Target, a bacterial core-binding (CB) domain-containing protein: MDKSPEASAEQAAVTIDAVLAEFLADQKKRLKPTTVRKYNTIVELLGAYLDGYGAQYLDEQESALFDRLYDAQGDAHREFCQIFGPDKIPPGIGEFLNYFMIRKVACGKDMMKAAGTVTRKLGQWLQERGYLEPQAAASMTQHGTAAAKTLPLLEDLARMLADYVEAHPVDCGEVLEDHFTIEAVEPGLLRLSPFSEFDEMTVPVSRKISNACHEGLTISGAIGVTTKGWRLVEVWNVYP

Starting binder, a 74-residue minibinder: MRKRSEKKYFVYIEFNDDGKEREELVELKSYGEKKEYAQEMVEKDNVVYVFAYMLRIDGDKSEIINYQVQIPRR

The site on the target includes helical residues such as Arg37, Glu44, Arg103, Glu155 and Arg159, strand residues around Glu177 and from Val233 to Asn237, and the loops Val105–Gly108 and Val170–Val175. The binder meets it with its terminal loops, first helix and several strands. Every structure and outcome here is a computed prediction, with no affinity measurement behind it. Each round tests a mutation against the incumbent, the best design so far.

## Round 1: Arg4→Tyr

Binder Arg4, in the N-terminal loop, hydrogen bonds to the backbones of target Val170 and Gly173 and rests against Val175. What does Arg4→Tyr do?

Predicted affinity is about the same, and the starting design remains the incumbent. Tyrosine keeps the Val175 contact but loses the hydrogen bonds, while binder Lys7 lets go of target Glu234. These contacts appear dispensable.

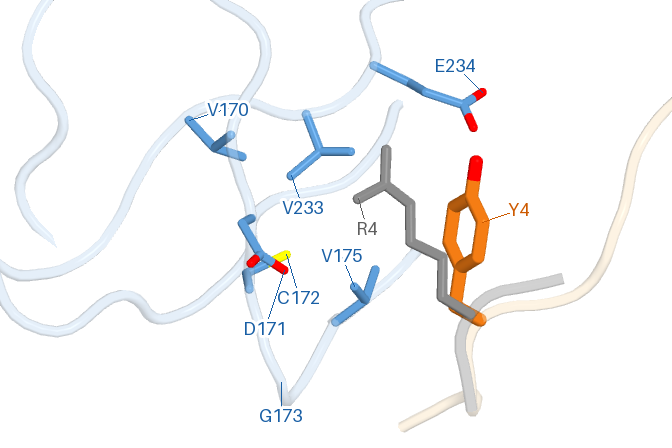
Arg4→Tyr beside target Val170–Gly173, Val175 and Glu234, with the old side chain gray, the new one orange and target residues blue. Dashes in these pictures mark polar contacts in a single prediction; the text goes by what most predictions agree on, which may be fewer bonds.

## Round 2: Tyr9→Trp

On the binder's first strand, Tyr9 hydrogen bonds to target Glu234. How does Tyr9→Trp fare?

There is no appreciable predicted gain or loss, so the incumbent stands. Tryptophan finds no steady partner on the target, which suggests that the tyrosine's hydrogen bond contributes little.

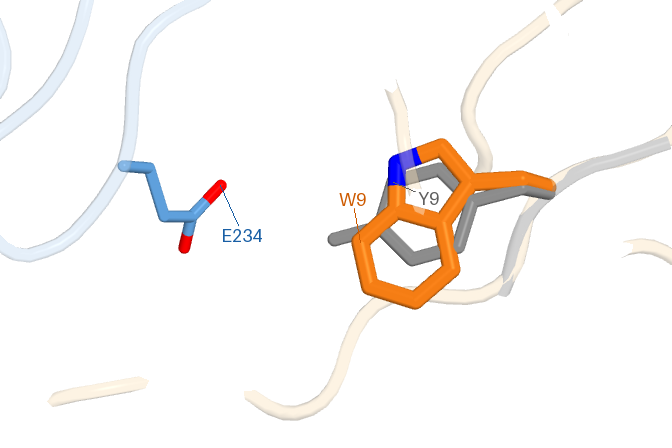
Tyr9→Trp beside target Glu234.

## Round 3: Tyr31→Arg

Binder Tyr31, in the first helix, lies against target Trp236 and hydrogen bonds to Asn237. What follows from Tyr31→Arg?

The predicted loss is large, and the mutation is dropped. The variant cannot be placed on the target with confidence, so its contacts are unknown. A flexible, charged side chain is probably a poor substitute for an aromatic ring against tryptophan.

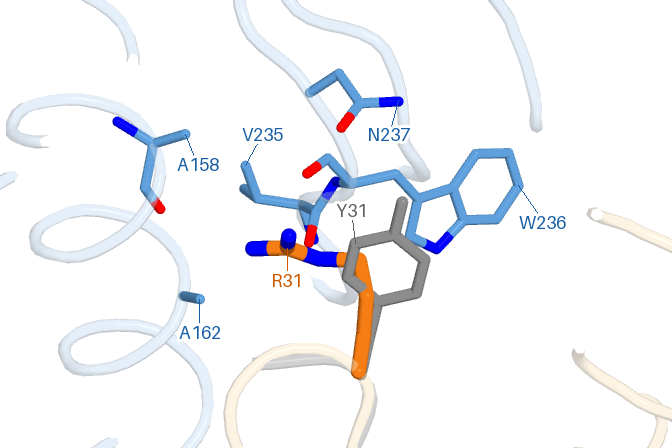
Tyr31→Arg laid onto the earlier design's pose, near target Trp236 and Asn237.

## Round 4: Glu36→Gln

Further along that helix, binder Glu36 touches target Arg159 and forms a salt bridge with it. What is the effect of Glu36→Gln?

Predicted affinity holds steady, as does the incumbent. Glutamine still lies against Arg159 without the salt bridge, so the charge seems unnecessary. Elsewhere, binder Asn66 loses its packing against target Arg103, and binder Tyr67 its hydrogen bond to target Lys104.

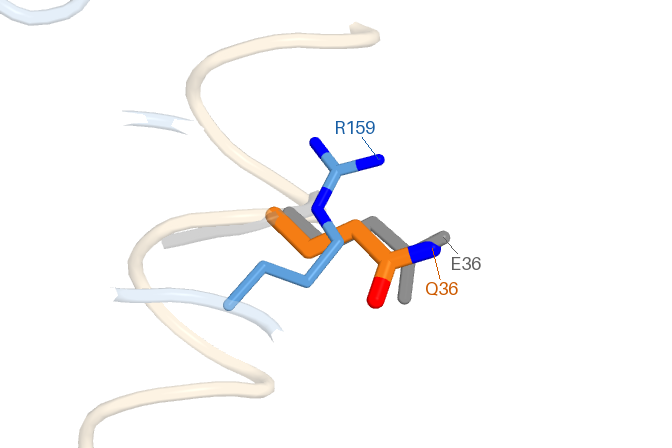
Glu36→Gln beside target Arg159.

## Round 5: Arg56→Glu

Arg56, on the binder's third strand, forms a salt bridge with target Glu177. How does the design respond to Arg56→Glu?

Predicted affinity decreases sharply, and arginine stays. No reliable pose emerges for the variant. The likely cause is that the mutation both removes an attraction and sets a negative charge opposite Glu177.

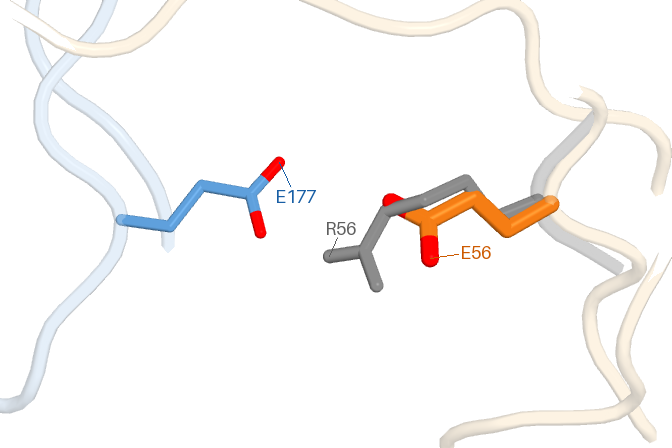
Arg56→Glu laid onto the earlier design's pose, near target Glu177.

## Round 6: Lys35→Phe

From the first helix, binder Lys35 makes a salt bridge to target Glu155 and a hydrogen bond to Asn237. What comes of Lys35→Phe?

The prediction hardly moves, and the incumbent is retained. Phenylalanine gives up the polar interactions and leans on Glu155 instead. That packing may compensate, or the lysine's bonds may be worth little once the cost of shedding water is paid.

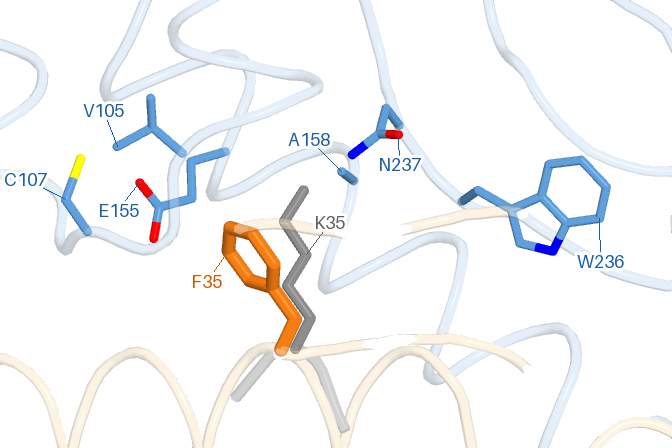
Lys35→Phe near target Cys107, Glu155, Trp236 and Asn237.

## Round 7: Arg73→Lys

In the binder's C-terminal loop, Arg73 rests on target Glu44 and sits near the like charge of target Arg37. Where does Arg73→Lys lead?

Predicted affinity is essentially unchanged, so arginine remains. Lysine only grazes Arg37 and leaves Glu44, suggesting that this end of the binder adds little.

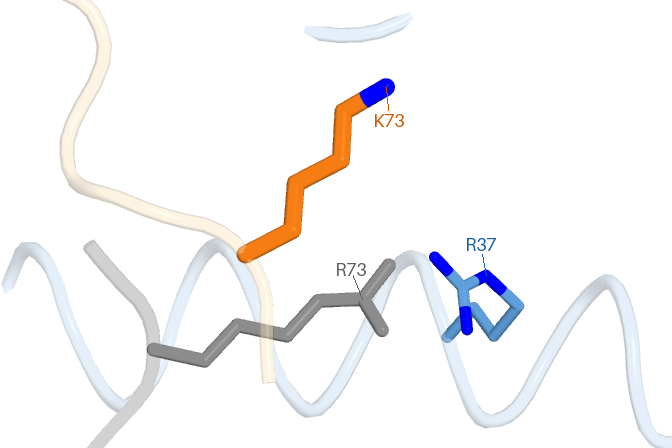
Arg73→Lys near target Arg37, with the old binder laid onto the new pose.

## Round 8: Arg2→Thr

Binder Arg2 pairs its backbone with that of target Val175, while its side chain lies along target Glu177 in a salt bridge. What happens with Arg2→Thr?

Neither a predicted gain nor a loss results, and the incumbent stays. Threonine keeps the backbone hydrogen bond but loses Glu177, and binder Tyr67 loses its hydrogen bond to target Lys104. Binder Lys7 and Arg56 also pair with Glu177 in the incumbent, which may make Arg2's charge redundant.

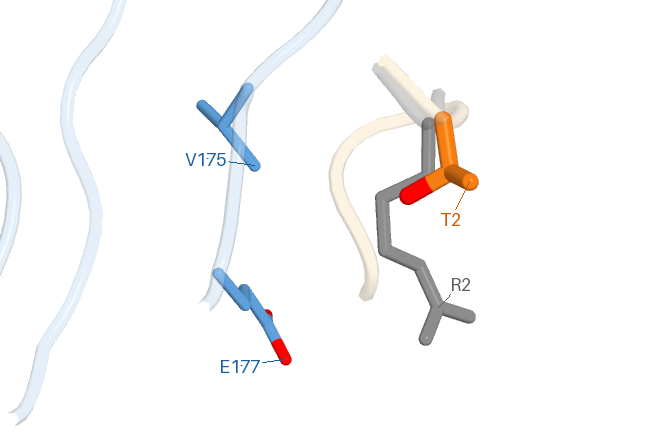
Arg2→Thr beside target Val175 and Glu177.

## Round 9: Asn66→Glu

On the binder's fourth strand, Asn66 touches target Arg103 and hydrogen bonds to it. What does Asn66→Glu bring?

Predicted affinity increases, and this variant becomes the incumbent. Glu66 still lies against Arg103, now forms a salt bridge with it, and reaches target Asn237 with a hydrogen bond. The longer, negative side chain probably complements this spot well enough to outweigh binder Tyr67's lost hydrogen bonds to target Arg103 and Lys104.

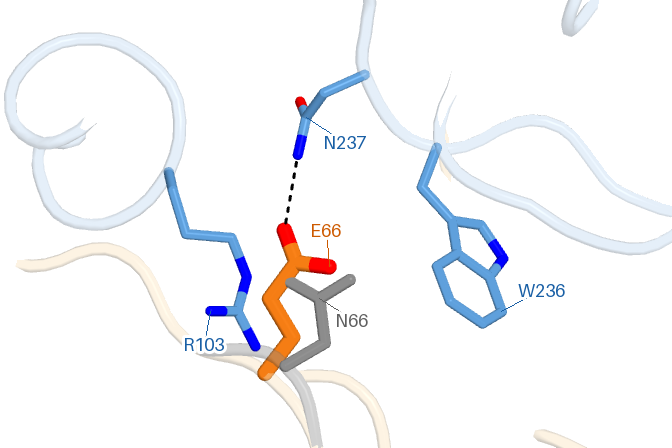
Asn66→Glu near target Arg103, Trp236 and Asn237.

## Round 10: Met54→Leu

Binder Met54, on the third strand, sits against target Trp236. How does Met54→Leu compare?

The two are about level in predicted affinity, so methionine is kept. Leucine also packs against Trp236, joined by binder Ile65, and binder Tyr67 comes to touch target Lys104. Either hydrophobic side chain seems able to cover the tryptophan.

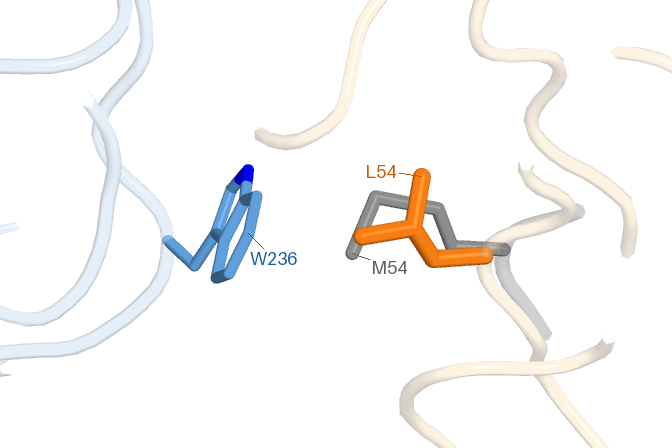
Met54→Leu beside target Trp236.

## Round 11: Met1→Glu

At the binder's N-terminus, Met1 nestles against target Glu174, Val175, Leu176 and Trp230. What is the result of Met1→Glu?

Little changes in predicted affinity, and the incumbent holds. Glutamate makes no lasting contact, and binder Arg2 and Arg4 lose some of theirs. They form new salt bridges with target Glu197 and Glu234, respectively, while binder Ser5 hydrogen bonds to target Glu177. This rearrangement may offset the lost packing.

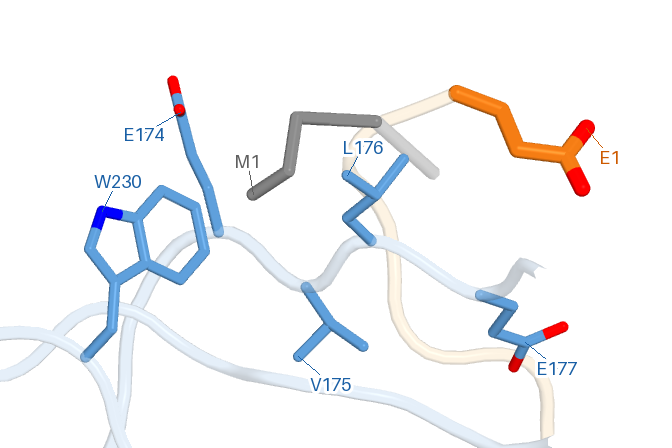
Met1→Glu near target Glu174–Glu177 and Trp230.

## Round 12: Glu36→Leu

In the current incumbent, helical Glu36 only brushes target Arg159. What does Glu36→Leu do here?

It gives a predicted gain and is carried forward alongside Glu66. Leucine packs against Arg159. Binder Tyr67 regains a backbone hydrogen bond to target Arg103, while binder Glu66 loses its bond to target Asn237. Since glutamine made no difference in an earlier background, the benefit plausibly comes from leucine's nonpolar surface meeting the arginine's hydrocarbon stem, more than from removing a charge.

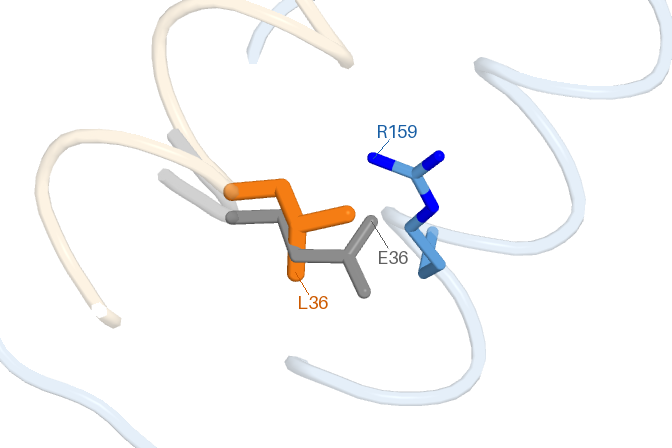
Glu36→Leu beside target Arg159.

## Round 13: Val42→Tyr

Binder Val42, in the first helix, touches target Ala106. How does Val42→Tyr turn out?

Predicted affinity decreases, so valine stays. Tyrosine reaches target Cys107 and Met111, but binder Val69 loses its backbone hydrogen bond to target Ala106. The bulky ring probably disturbs the pairing between the binder's fourth strand and this target loop.

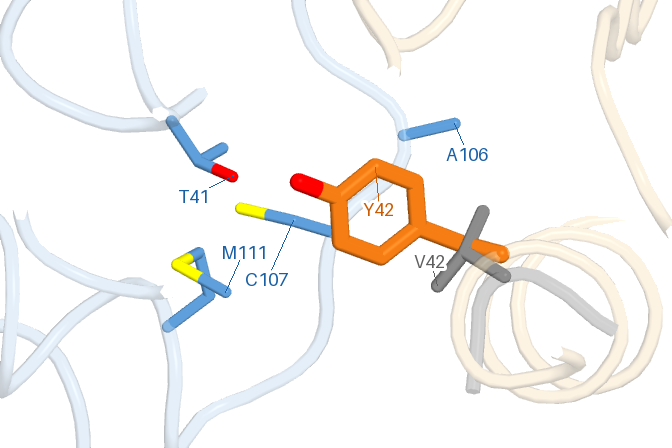
Val42→Tyr near target Thr41, Ala106, Cys107 and Met111.

## Round 14: Met1→Tyr

Binder Met1 still lies against target Glu174, Val175, Leu176 and Trp230. What about Met1→Tyr?

A large predicted loss rules the mutation out, and the variant has no trustworthy pose. Glutamate was tolerated here in an earlier incumbent, so losing methionine's packing is unlikely to be the whole cause. The rigid ring may fit badly, but there are no contacts to confirm this.

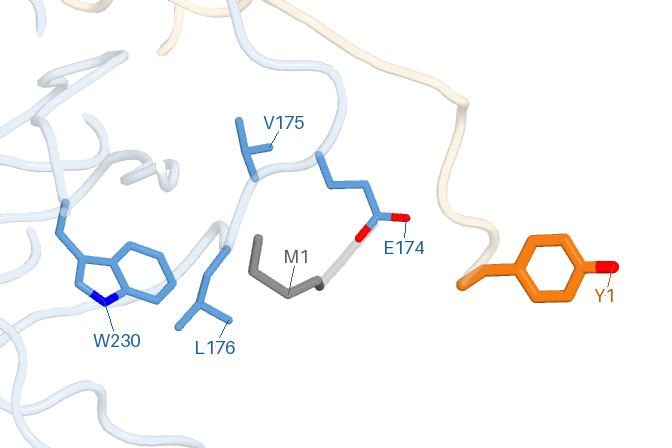
Met1→Tyr laid onto the earlier design's pose, near target Glu174–Leu176 and Trp230.

## Round 15: Val42→Ser

With binder Val42 still resting on target Ala106, what does Val42→Ser change?

Predicted affinity stays much as it was, and valine is retained. Serine trades the packing for a hydrogen bond to the Ala106 backbone. Taken with the tyrosine result, this suggests that small size matters more here than polarity.

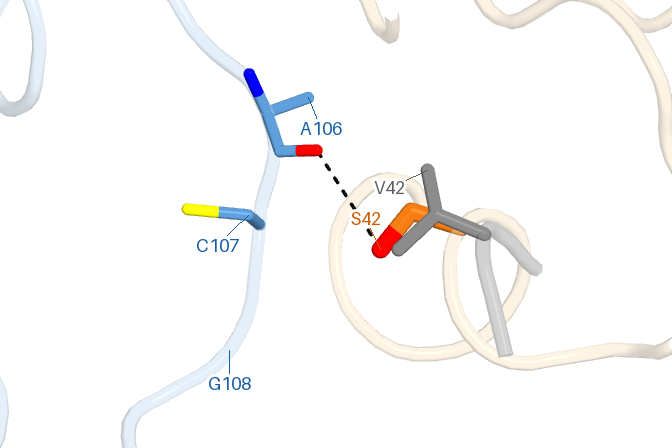
Val42→Ser beside target Ala106, Cys107 and Gly108.

## Round 16: Gln68→Lys

On the fourth strand, binder Gln68 hydrogen bonds to the backbone of target Ile102 and lies along Lys104, Val105 and Ala106. What follows from Gln68→Lys?

The outcome is a predicted gain, making this the new incumbent. Lysine keeps those contacts, adds packing against target Arg103 and hydrogen bonds to target Asn237. Binder Glu66 regains its bond to Asn237 as binder Lys35 gives up its own, and binder Tyr67 loses its backbone bond to Arg103. Lysine's reach probably helps it link these two parts of the target, despite the positive residues nearby.

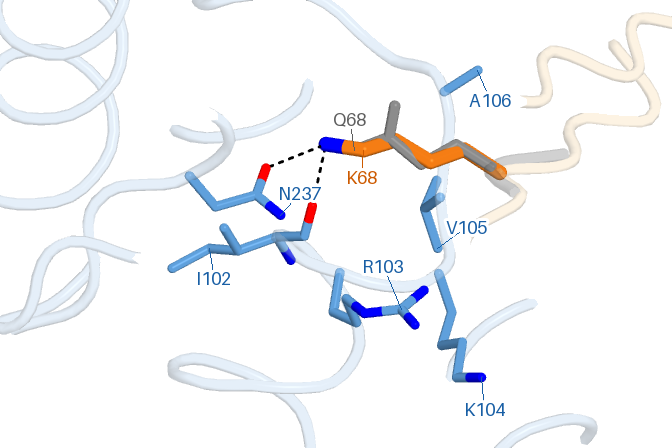
Gln68→Lys beside target Ile102–Ala106 and Asn237.

## Round 17: Arg73→Glu

Binder Arg73 now lies against target Glu44 in a salt bridge, and its backbone hydrogen bonds to target Arg37. What is the effect of Arg73→Glu?

No real predicted gain or loss appears, and the incumbent stands. Glutamate settles against target Asn40 and Thr41, close to the like charge of Glu44. As with lysine, the flexible tail seems to adapt at little cost.

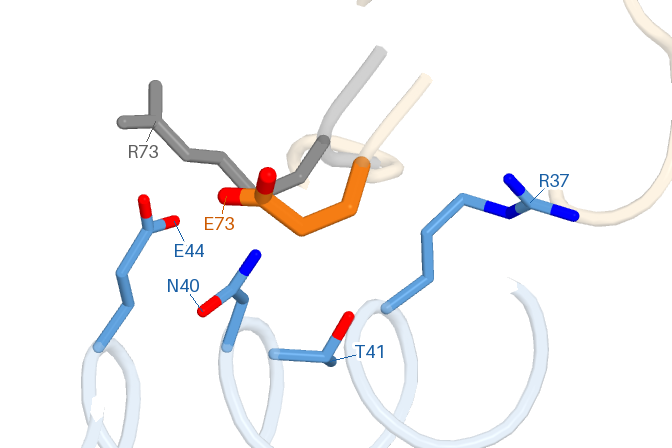
Arg73→Glu near target Arg37, Asn40, Thr41 and Glu44.

## Round 18: Lys3→Pro

Lys3, in the binder's N-terminal loop, only skims target Gly173 and Glu174. How does Lys3→Pro fare?

Predicted affinity is about unchanged, so lysine stays. Proline makes equally faint contact, which may explain the tolerance, although binder Leu36 loses its packing against target Arg159.

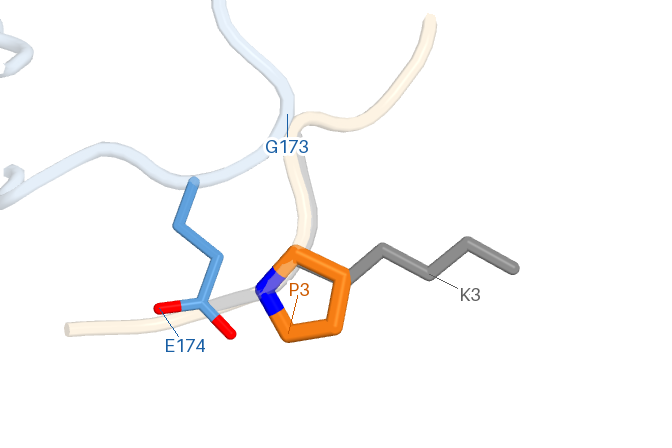
Lys3→Pro beside target Gly173 and Glu174.

## The final design

The best design overall is the round 16 incumbent, carrying Glu36→Leu + Asn66→Glu + Gln68→Lys. It shows a large predicted gain over the start, and its interface is modelled with confidence.

Final sequence: MRKRSEKKYFVYIEFNDDGKEREELVELKSYGEKKLYAQEMVEKDNVVYVFAYMLRIDGDKSEIIEYKVQIPRR

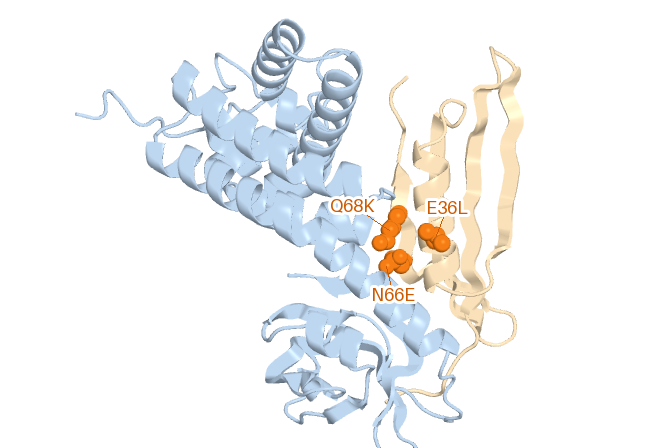
The final complex, with the target pale blue, the binder pale orange and the side chains that differ from the start as orange spheres.

## What this target wants

The predictions favor an aromatic residue at binder position 31 against target Trp236, with methionine or leucine at 54, and a positive side chain at 56 facing target Glu177. Positions 31 and 56 appear central, though each was tested with only one replacement.

On the fourth strand, they favor glutamate at 66 and lysine at 68, both touching target Arg103 and hydrogen bonding to Asn237. The Glu66 salt bridge is absent from the final model, so it may not be the lasting benefit. Binder Val69 pairs its backbone with target Lys104 and Ala106, and a small residue at 42 seems to suit that arrangement. Against target Arg159, nonpolar leucine is preferred at binder position 36.

Binder positions 2, 3, 4, 9, 35 and 73 tolerate the substitutions tried, even where hydrogen bonds or salt bridges disappear. The choices to avoid, by predicted affinity, are arginine at 31, a negative charge at 56, and bulky tyrosine at 1 or 42.